# Mutations in a nanobody designed against UPF0225 protein F945_00231

Target, UPF0225 protein F945_00231: MPIQSCPCGGAEYARCCQPLHLGQAHAVTAEQLMRSRYSAFALAQIDYIVQTTAIAQQATLDRAAITDWSQSNRWLGLEVLQTNEQLDKHHALVEFRAHYDDGQPQQHHERSYFVRLDEHWFFLDPTTTGLPTMKQPCVCGSLKKFKHCCAQYL

Starting nanobody, numbered sequentially: QWQLVESGGGLVQAGGSLRLSCTASGFTRRIYYMGWYRQTAGNEREWVAFITISGITNYADSVKGRFTISRDNAKNTVYLQMNSLKPEDTAVYYCAASSVLHGGPRDELIQYWGQGTPVTVSS

The two are predicted to dock like this:
């Protein structure tokens, strides 16, 4: 069987992102999570994209728009520009450039923020609705006050 | 080439209403996010509201319950109904749009800006 390259730029998909997409493993770094989410967009693994978003944000995600974005683009590649796996004890930054074709070649430069809860990394989605107030529990599920946890990254 | 054209701004007394509209034209791809920002002189732009292509909306706390955003996807037009206007709502209102999914309330993620329409709320 032909070897399928991983969309994220890793080697073989079966040894890169596929174990994460199948739930056989989970990302151990924010960069690994970001790469696996890119591959999930490229392969229309929509449940994985939802499940790897901050816990309190998952119910408000626009699944139809996520599906349309994933399926309407031809995904051309990913460049990871920098990472900081320890912005603080529980937060990380991945800066990247995604390349895709929507009828013309496009690129998207993004600084994405991530939070770790109980050894699992989650994407902090800046586009969601229903954010807590500054004194309410954080979107990450940690029960910390939002202002003392993820608020600065949303 | 693309355009975002705002209309509906003007002068209104406190407690009054205005409806802003913004039409997107010349885009070769879908617009996943449309929203409104506002700016007073000497201050940074502040987010007001957004609506996604699927009709999901969100509002800044300062306008929640008074403003309603809506969208006509067939026309690529977004509307902002502003009720119970206050003098502190006085600003230039900017239409914002993104053809990228992550174009939420942080203005660094917005790809396209309109020219702005002034709104003055007199006391």
């Amino acid at each position: 069987m032909p070897i399928q390259s991983c969309p994220c730029g890793g080697a073989e998909y079966a040894r890169c992102c596929q174990p994460l997409h199948l739930g056989q493993a989970h990302a151990v770094t924010a960069e690994q999570l970001m790469r696996s989410r890119y591959s999930a967009f490229a392969l229309a693994q929509i449940d994985y994209i939802v499940q790897t978003t901050a816990i309190a944000q998952q119910a408000t995600l626009d699944r139809a728009a996520i599906t349309d974005w994933s399926q309407s683009n031809r995904w051309l590649g990913l460049e990871v520009l920098q990472t900081n796996e320890q912005l603080d004890k529980h937060h990380a930054l991945v800066e990247f450039r995604a390349h895709y074709d929507d009828g013309q070649p496009q690129q998207h430069h993004e600084r994405s923020y991530f939070v770790r809860l109980d050894e699992h990394w989650f994407f902090l989605d800046p586009t969601t609705t229903g954010l807590p107030t500054m004194k309410q529990p954080c979107v990450c599920g940690s029960l910390k006050k939002f202002k003392h946890c993820c608020a600065q990254y949303l | 080439q693309w355009q975002l054209v705002e209309s509906g701004g003007g002068l209104v007394q406190a407690g009054g209403s205005l409806r802003l509209s913004c039409t997107a034209s010349g885009f070769t791809r879908r617009i996943y996010y449309m929203g409104w920002y506002r700016q007073t002189a000497g201050n940074e732009r502040e987010w007001v509201a957004f609506i996604t292509i699927s009709g999901i909306t969100n509002y800044a706390d300062s306008v929640k319950g008074r403003f309603t955003i809506s969208r006509d996807n067939a026309k690529n037009t977004v509307y902002l109904q502003m009720n119970s206007l206050k003098p502190e709502d006085t600003a230039v209102y900017y239409c914002a749009a993104s053809s990228v999914l992550h174009g939420g309330p942080r203005d660094e993620l917005i790809q396209y800006w309109g020219q702005g329409t002034p709104v003055t709320v007199s006391s």

All structures and binding changes described here were computed predictions rather than measurements.

## Y32→F/S54→T

The variant Y32→F/S54→T ranked lower than the starting nanobody, which remained the template, the best design so far. Binder Y32 in CDR1 had hydrogen-bonded to target D68 and rested against target W69, while binder S54 in CDR2 had hydrogen-bonded to target D62. One mutation removed a hydroxyl and the other added a methyl beside one. Either could have been responsible, and the new binding geometry was uncertain.

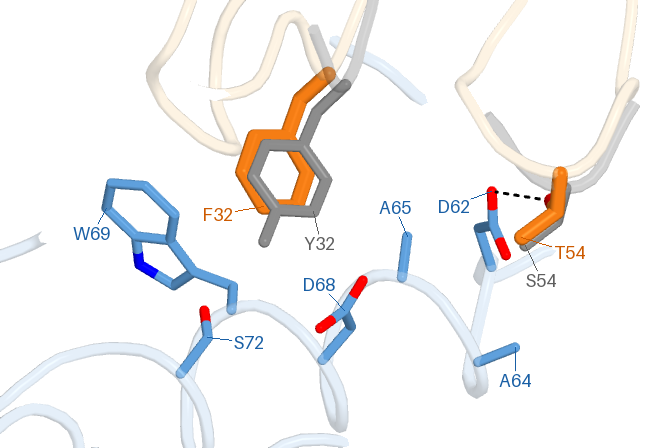
Binder Y32→F/S54→T near target D62, D68 and W69, with old side chains gray, new ones orange and target residues blue. Throughout, dashed lines are the polar contacts of just the one model drawn; some don't hold up in repeat predictions, and the text doesn't count them.

## S54→Y

On its own, S54→Y gave a predicted loss. Tyrosine retains a hydroxyl but holds it much farther from the backbone, probably too far to reproduce serine's bond to target D62. Its contacts could not be assigned reliably.

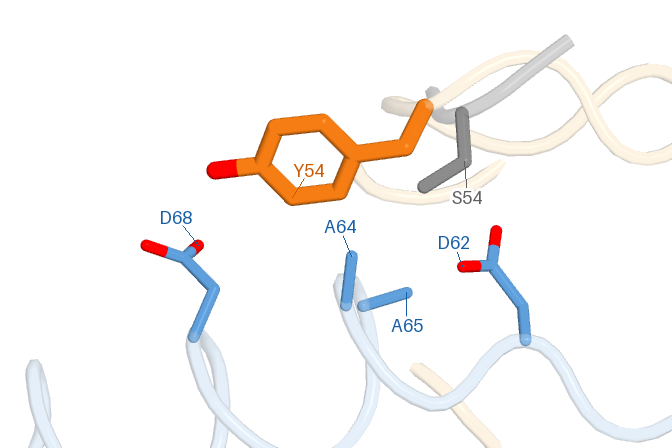
Binder S54→Y beside target D62, A64 and A65.

## T52→G/S54→R

Combining T52→G/S54→R lowered the ranking. Both original CDR2 hydroxyls had bonded to target D62. Arginine can pair with aspartate, but its charge apparently did not compensate for their removal, and no dependable arrangement emerged.

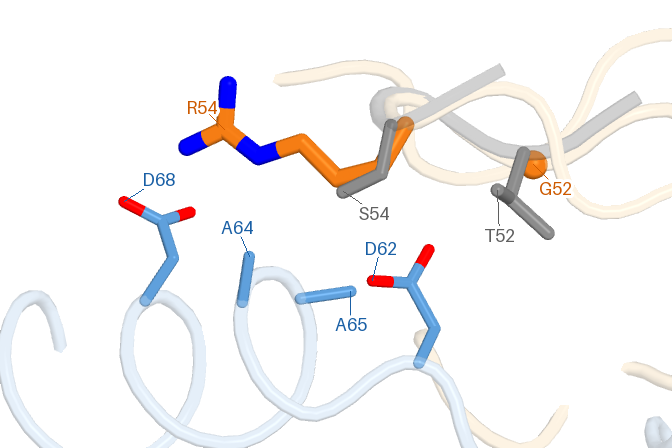
Binder T52→G/S54→R with target D62 and D68.

## Y32→L/R106→I

The nanobody carrying Y32→L/R106→I was predicted to bind much more weakly. Leucine lacked the hydroxyl and ring that had met target D68 and W69, and isoleucine replaced a CDR3 arginine that had lain against target L154. The complex was poorly defined, and the two effects could not be separated.

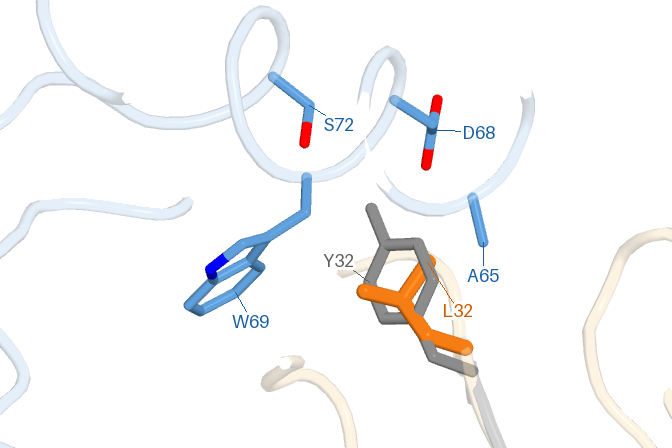
Binder Y32→L near target D68 and W69.

## S54→V

A large predicted loss followed S54→V. Valine is branched and cannot donate a side-chain hydrogen bond, so it plausibly suited the carboxylate of target D62 poorly, although its placement was unreliable.

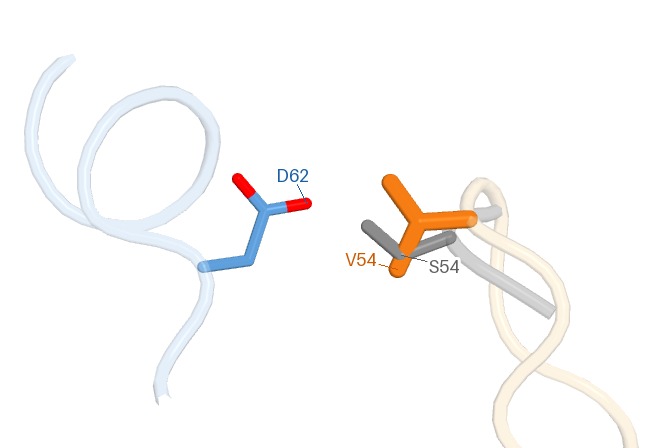
Binder S54→V and target D62, with the old binder overlaid on the new pose.

## Y32→I/N58→G

The pair Y32→I/N58→G ranked far lower. It removed both the tyrosine facing target D68 and W69 and the CDR2 side chain touching target T129. No trustworthy geometry was obtained, and either removal may have mattered.

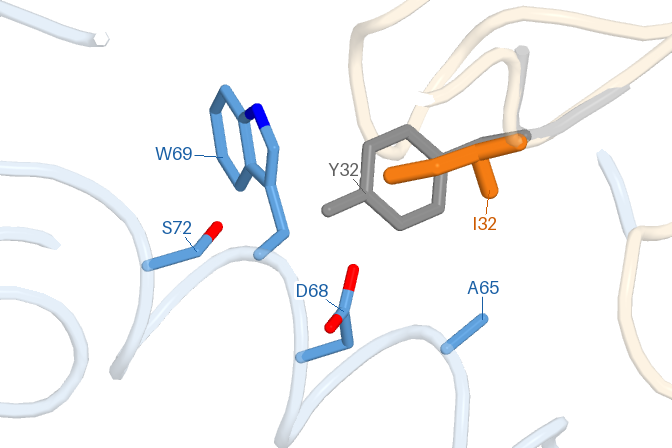
Binder Y32→I with target A65, D68 and W69.

## L101→V

In CDR3, L101→V ranked higher and became the template. Leucine had contacted a hydrophobic patch formed by target F41, A65, I66 and W69, and valine kept all but F41. Binder Y32 gained contact with target A65, while binder F50 left target T129. The shorter side chain may have let the loops settle better against the target helix, though the contacts alone did not establish this.

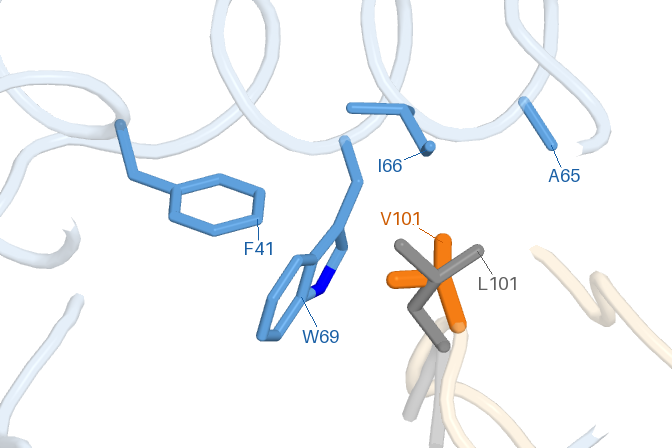
Binder L101→V among target F41, A65, I66 and W69.

## R29→L/S54→F

Against the new template, R29→L/S54→F produced a large predicted loss. Binder R29 in CDR1 had formed a salt bridge with target D102 and hydrogen bonds with target Y100 and Q106, and binder S54 had bonded to target D62. Nonpolar side chains could supply none of these interactions. The variant was not placed with confidence, and neither mutation's share was isolated.

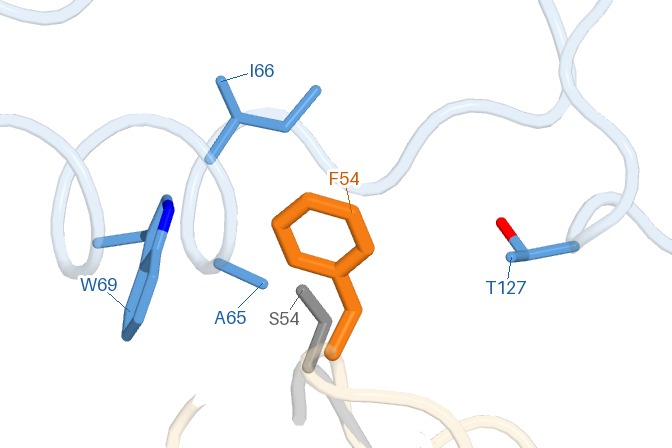
Binder S54→F with target A65, I66, W69 and T127, the old binder overlaid on the new pose.

## I53→Y/I56→Y

With I53→Y/I56→Y in CDR2, the nanobody was predicted to bind more tightly, and both mutations joined V101 in the template. Binder I53 had only grazed target D62 and A65, whereas Y53 lay against target A64 and A65 and bonded through its backbone to target D62. Binder Y56 preserved isoleucine's contact with that aspartate, and binder F50 now reached target T127. The broader rings may have seated the loop more fully, but neither was tested alone.

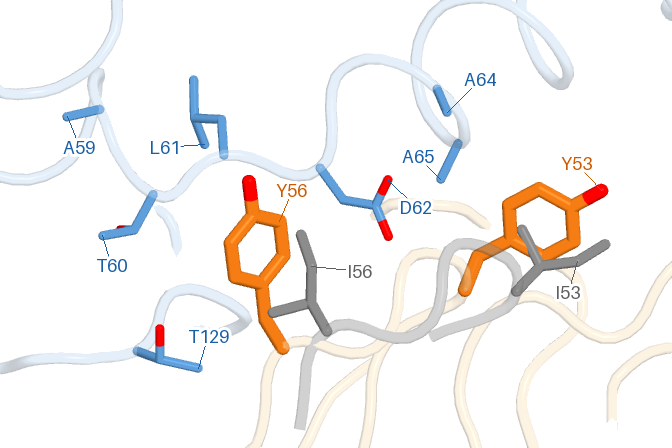
Binder I53→Y/I56→Y around target T60, D62, A64 and A65.

## V101→L

The reversal V101→L ranked far lower. Both side chains touched target A65, I66 and W69, so the contacts did not explain the difference. The result nevertheless agreed with the earlier preference for valine, now with a different CDR2.

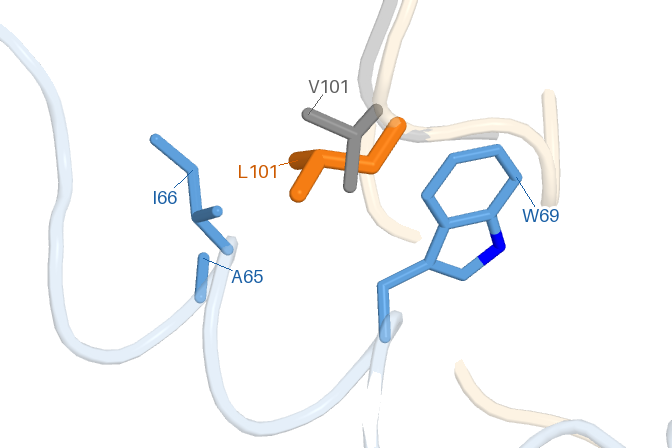
Binder V101→L against target A65, I66 and W69.

## Y32→A/T57→D

Predicted binding was much weaker with Y32→A/T57→D. Alanine still touched target W69 but lost target A65 and D68, and the CDR2 aspartate gave up threonine's marginal contact with target T129. The nanobody shifted, forming hydrogen bonds from binder S54 to target D68 and from binder Y56 to target D62. These apparently could not offset the losses, which included the salt bridge from binder R30 to target D68 and the bond from binder T52 to target D62.

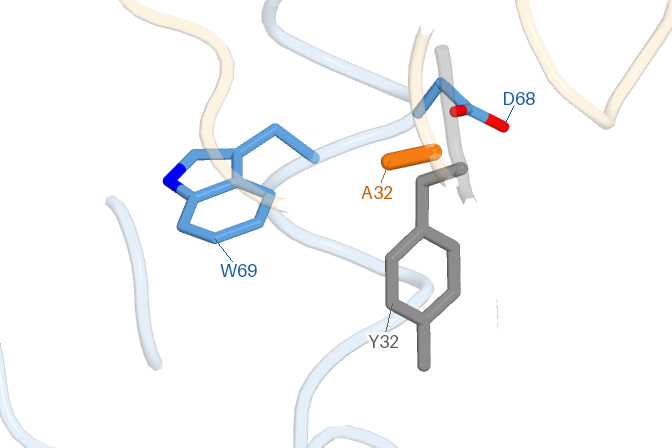
Binder Y32→A near target D68 and W69, with the old binder overlaid on the new pose.

## Y32→F

The single mutation Y32→F caused a large predicted loss. Phenylalanine kept the ring that had met target A65 and W69, yet the binding geometry became uncertain. Because only the hydroxyl was removed, its bond to target D68 was probably important, consistent with the other substitutions here.

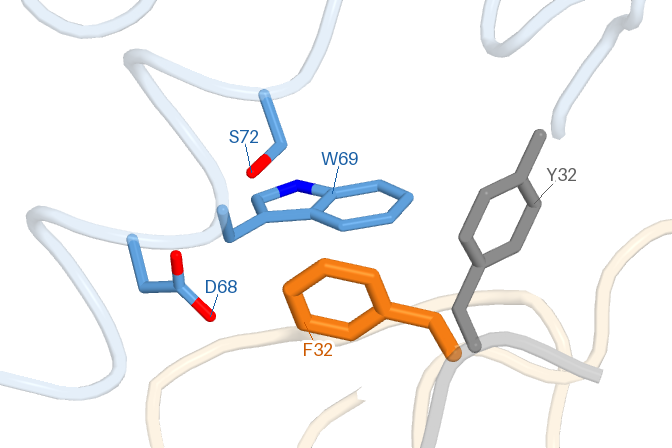
Binder Y32→F with target D68, W69 and S72, the old binder overlaid on the new pose.

## S54→N

The S54→N variant ranked far below the template. Serine had engaged target D62 through both backbone and side chain, while asparagine had no reliable placement. Polarity alone therefore seemed insufficient, suggesting that the site required serine's small size and short reach.

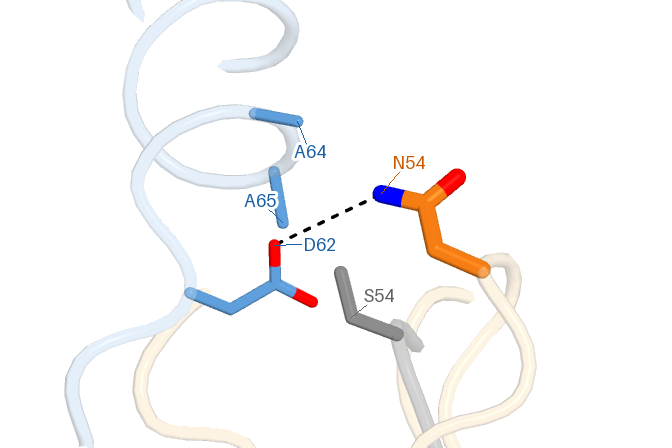
Binder S54→N beside target D62, A64 and A65.

## T52→S

The ranking was essentially unchanged by T52→S, and the template kept threonine. Serine maintained both the hydrogen bond and the close contact with target D62, implying that threonine's methyl group contributed little.

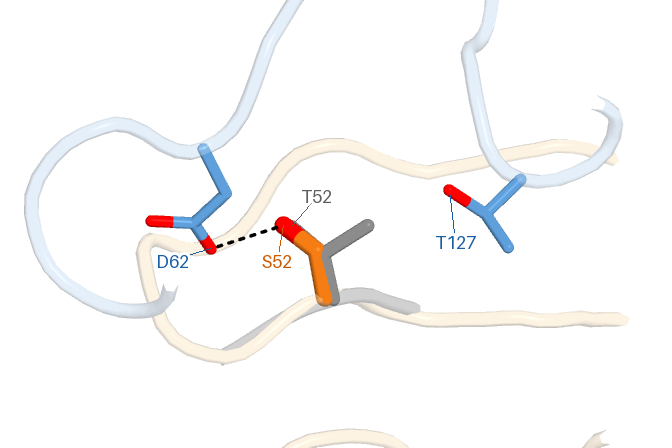
Binder T52→S with target D62 and T127.

## G104→L/P105→M

In CDR3, G104→L/P105→M brought a large predicted loss. Binder G104 had only brushed target T127, and binder P105 target P126 and T127, so lost contacts offered little explanation. Glycine permits backbone angles that leucine disfavors, and proline restrains a loop, so CDR3 may have changed shape. The modelled complex was too uncertain to confirm this.

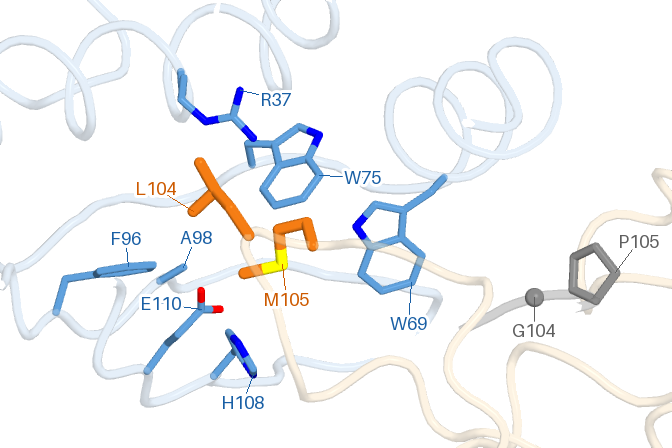
Binder G104→L/P105→M with target R37, W69, H108 and E110, the old binder overlaid on the new pose.

## T52→K

The mutation T52→K was predicted to weaken binding greatly. Lysine still touched target D62 but hydrogen-bonded to the backbone of target T127 instead, and binder F50 lost contact with that threonine. Together with the tolerance of serine, this suggested that a short hydroxyl suited the aspartate better than a long, positively charged chain.

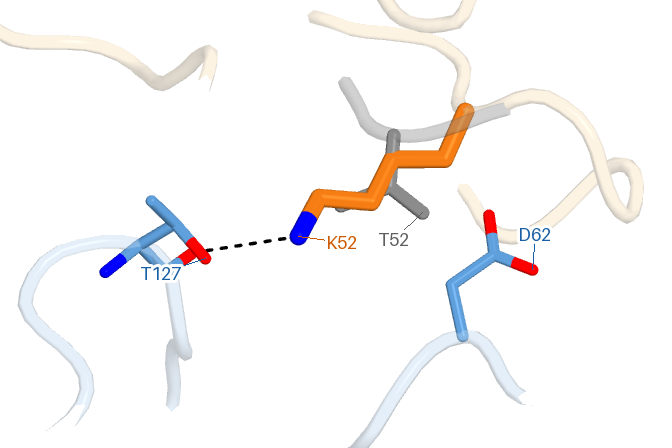
Binder T52→K near target D62 and T127.

## P105→K

A predicted gain came from P105→K, which was carried into the template. Whereas proline had scarcely reached target P126 and T127, lysine lay against target Y113 and Y153 and hydrogen-bonded to the backbone of target Q152. Its hydrocarbon stem suits aromatic faces, and its amine suits a carbonyl. Nearby, binder H102 gained a hydrogen bond to target R37, and the backbones of binder H102 and G103 bonded to target H108 and E110, respectively. Releasing proline's constraint may thus also have helped.

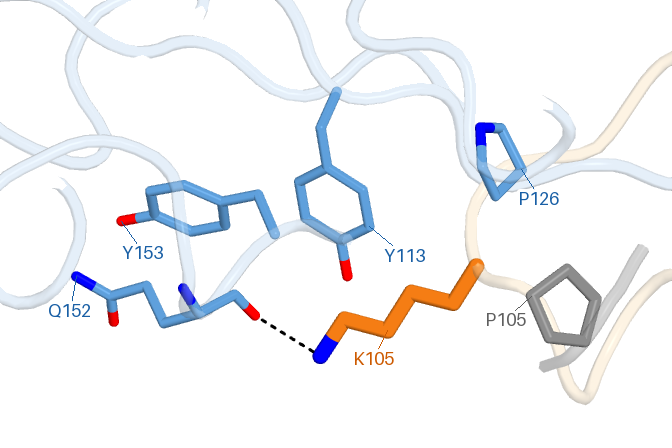
Binder P105→K with target Y113, Q152 and Y153, the old binder overlaid on the new pose.

## Y32→N/T52→D

The variant Y32→N/T52→D ranked far lower. Asparagine lacked tyrosine's reach toward target D68 and its ring against target W69, while aspartate replaced a donor to target D62 with a like charge. Both were plausible causes, but the new contacts could not be trusted.

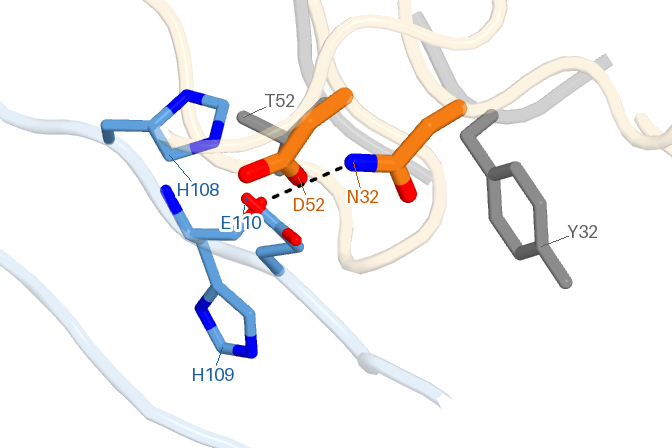
Binder Y32→N/T52→D with target H108, H109 and E110, the old binder overlaid on the new pose.

## The final design and the target's preferences

The best design carried I53→Y/I56→Y/L101→V/P105→K. It ranked far higher than the starting nanobody, and its interface was predicted with confidence.

Final nanobody: QWQLVESGGGLVQAGGSLRLSCTASGFTRRIYYMGWYRQTAGNEREWVAFITYSGYTNYADSVKGRFTISRDNAKNTVYLQMNSLKPEDTAVYYCAASSVVHGGKRDELIQYWGQGTPVTVSS

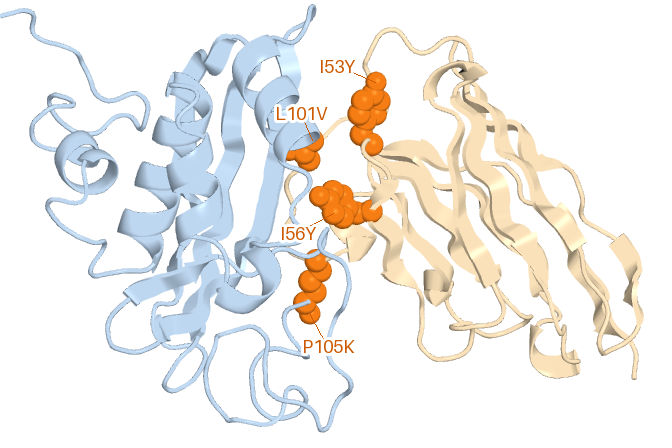
The final complex, with the target pale blue, the binder pale orange and side chains differing from the start as orange spheres.

The predictions favored precisely placed hydroxyls facing the target's aspartates: tyrosine at binder position 32 for target D68, and threonine or serine at 52 with serine at 54 for target D62. Tyrosines at binder positions 53 and 56 were favored as a pair. Binder R29, R30 and E108 formed salt bridges with target D102, D68 and R111, respectively, although their individual value was untested.

In CDR3, the predictions preferred valine to leucine at binder position 101, against target A65, I66 and W69, and lysine to proline at 105, against target Y113 and Y153. Binder H102, never mutated, bonded to target R37 and E110 amid aromatic residues. The changes to avoid, on these predictions, were removing the hydroxyl at binder position 32, enlarging 54, placing a charge at 52, and introducing leucine and methionine together at 104 and 105.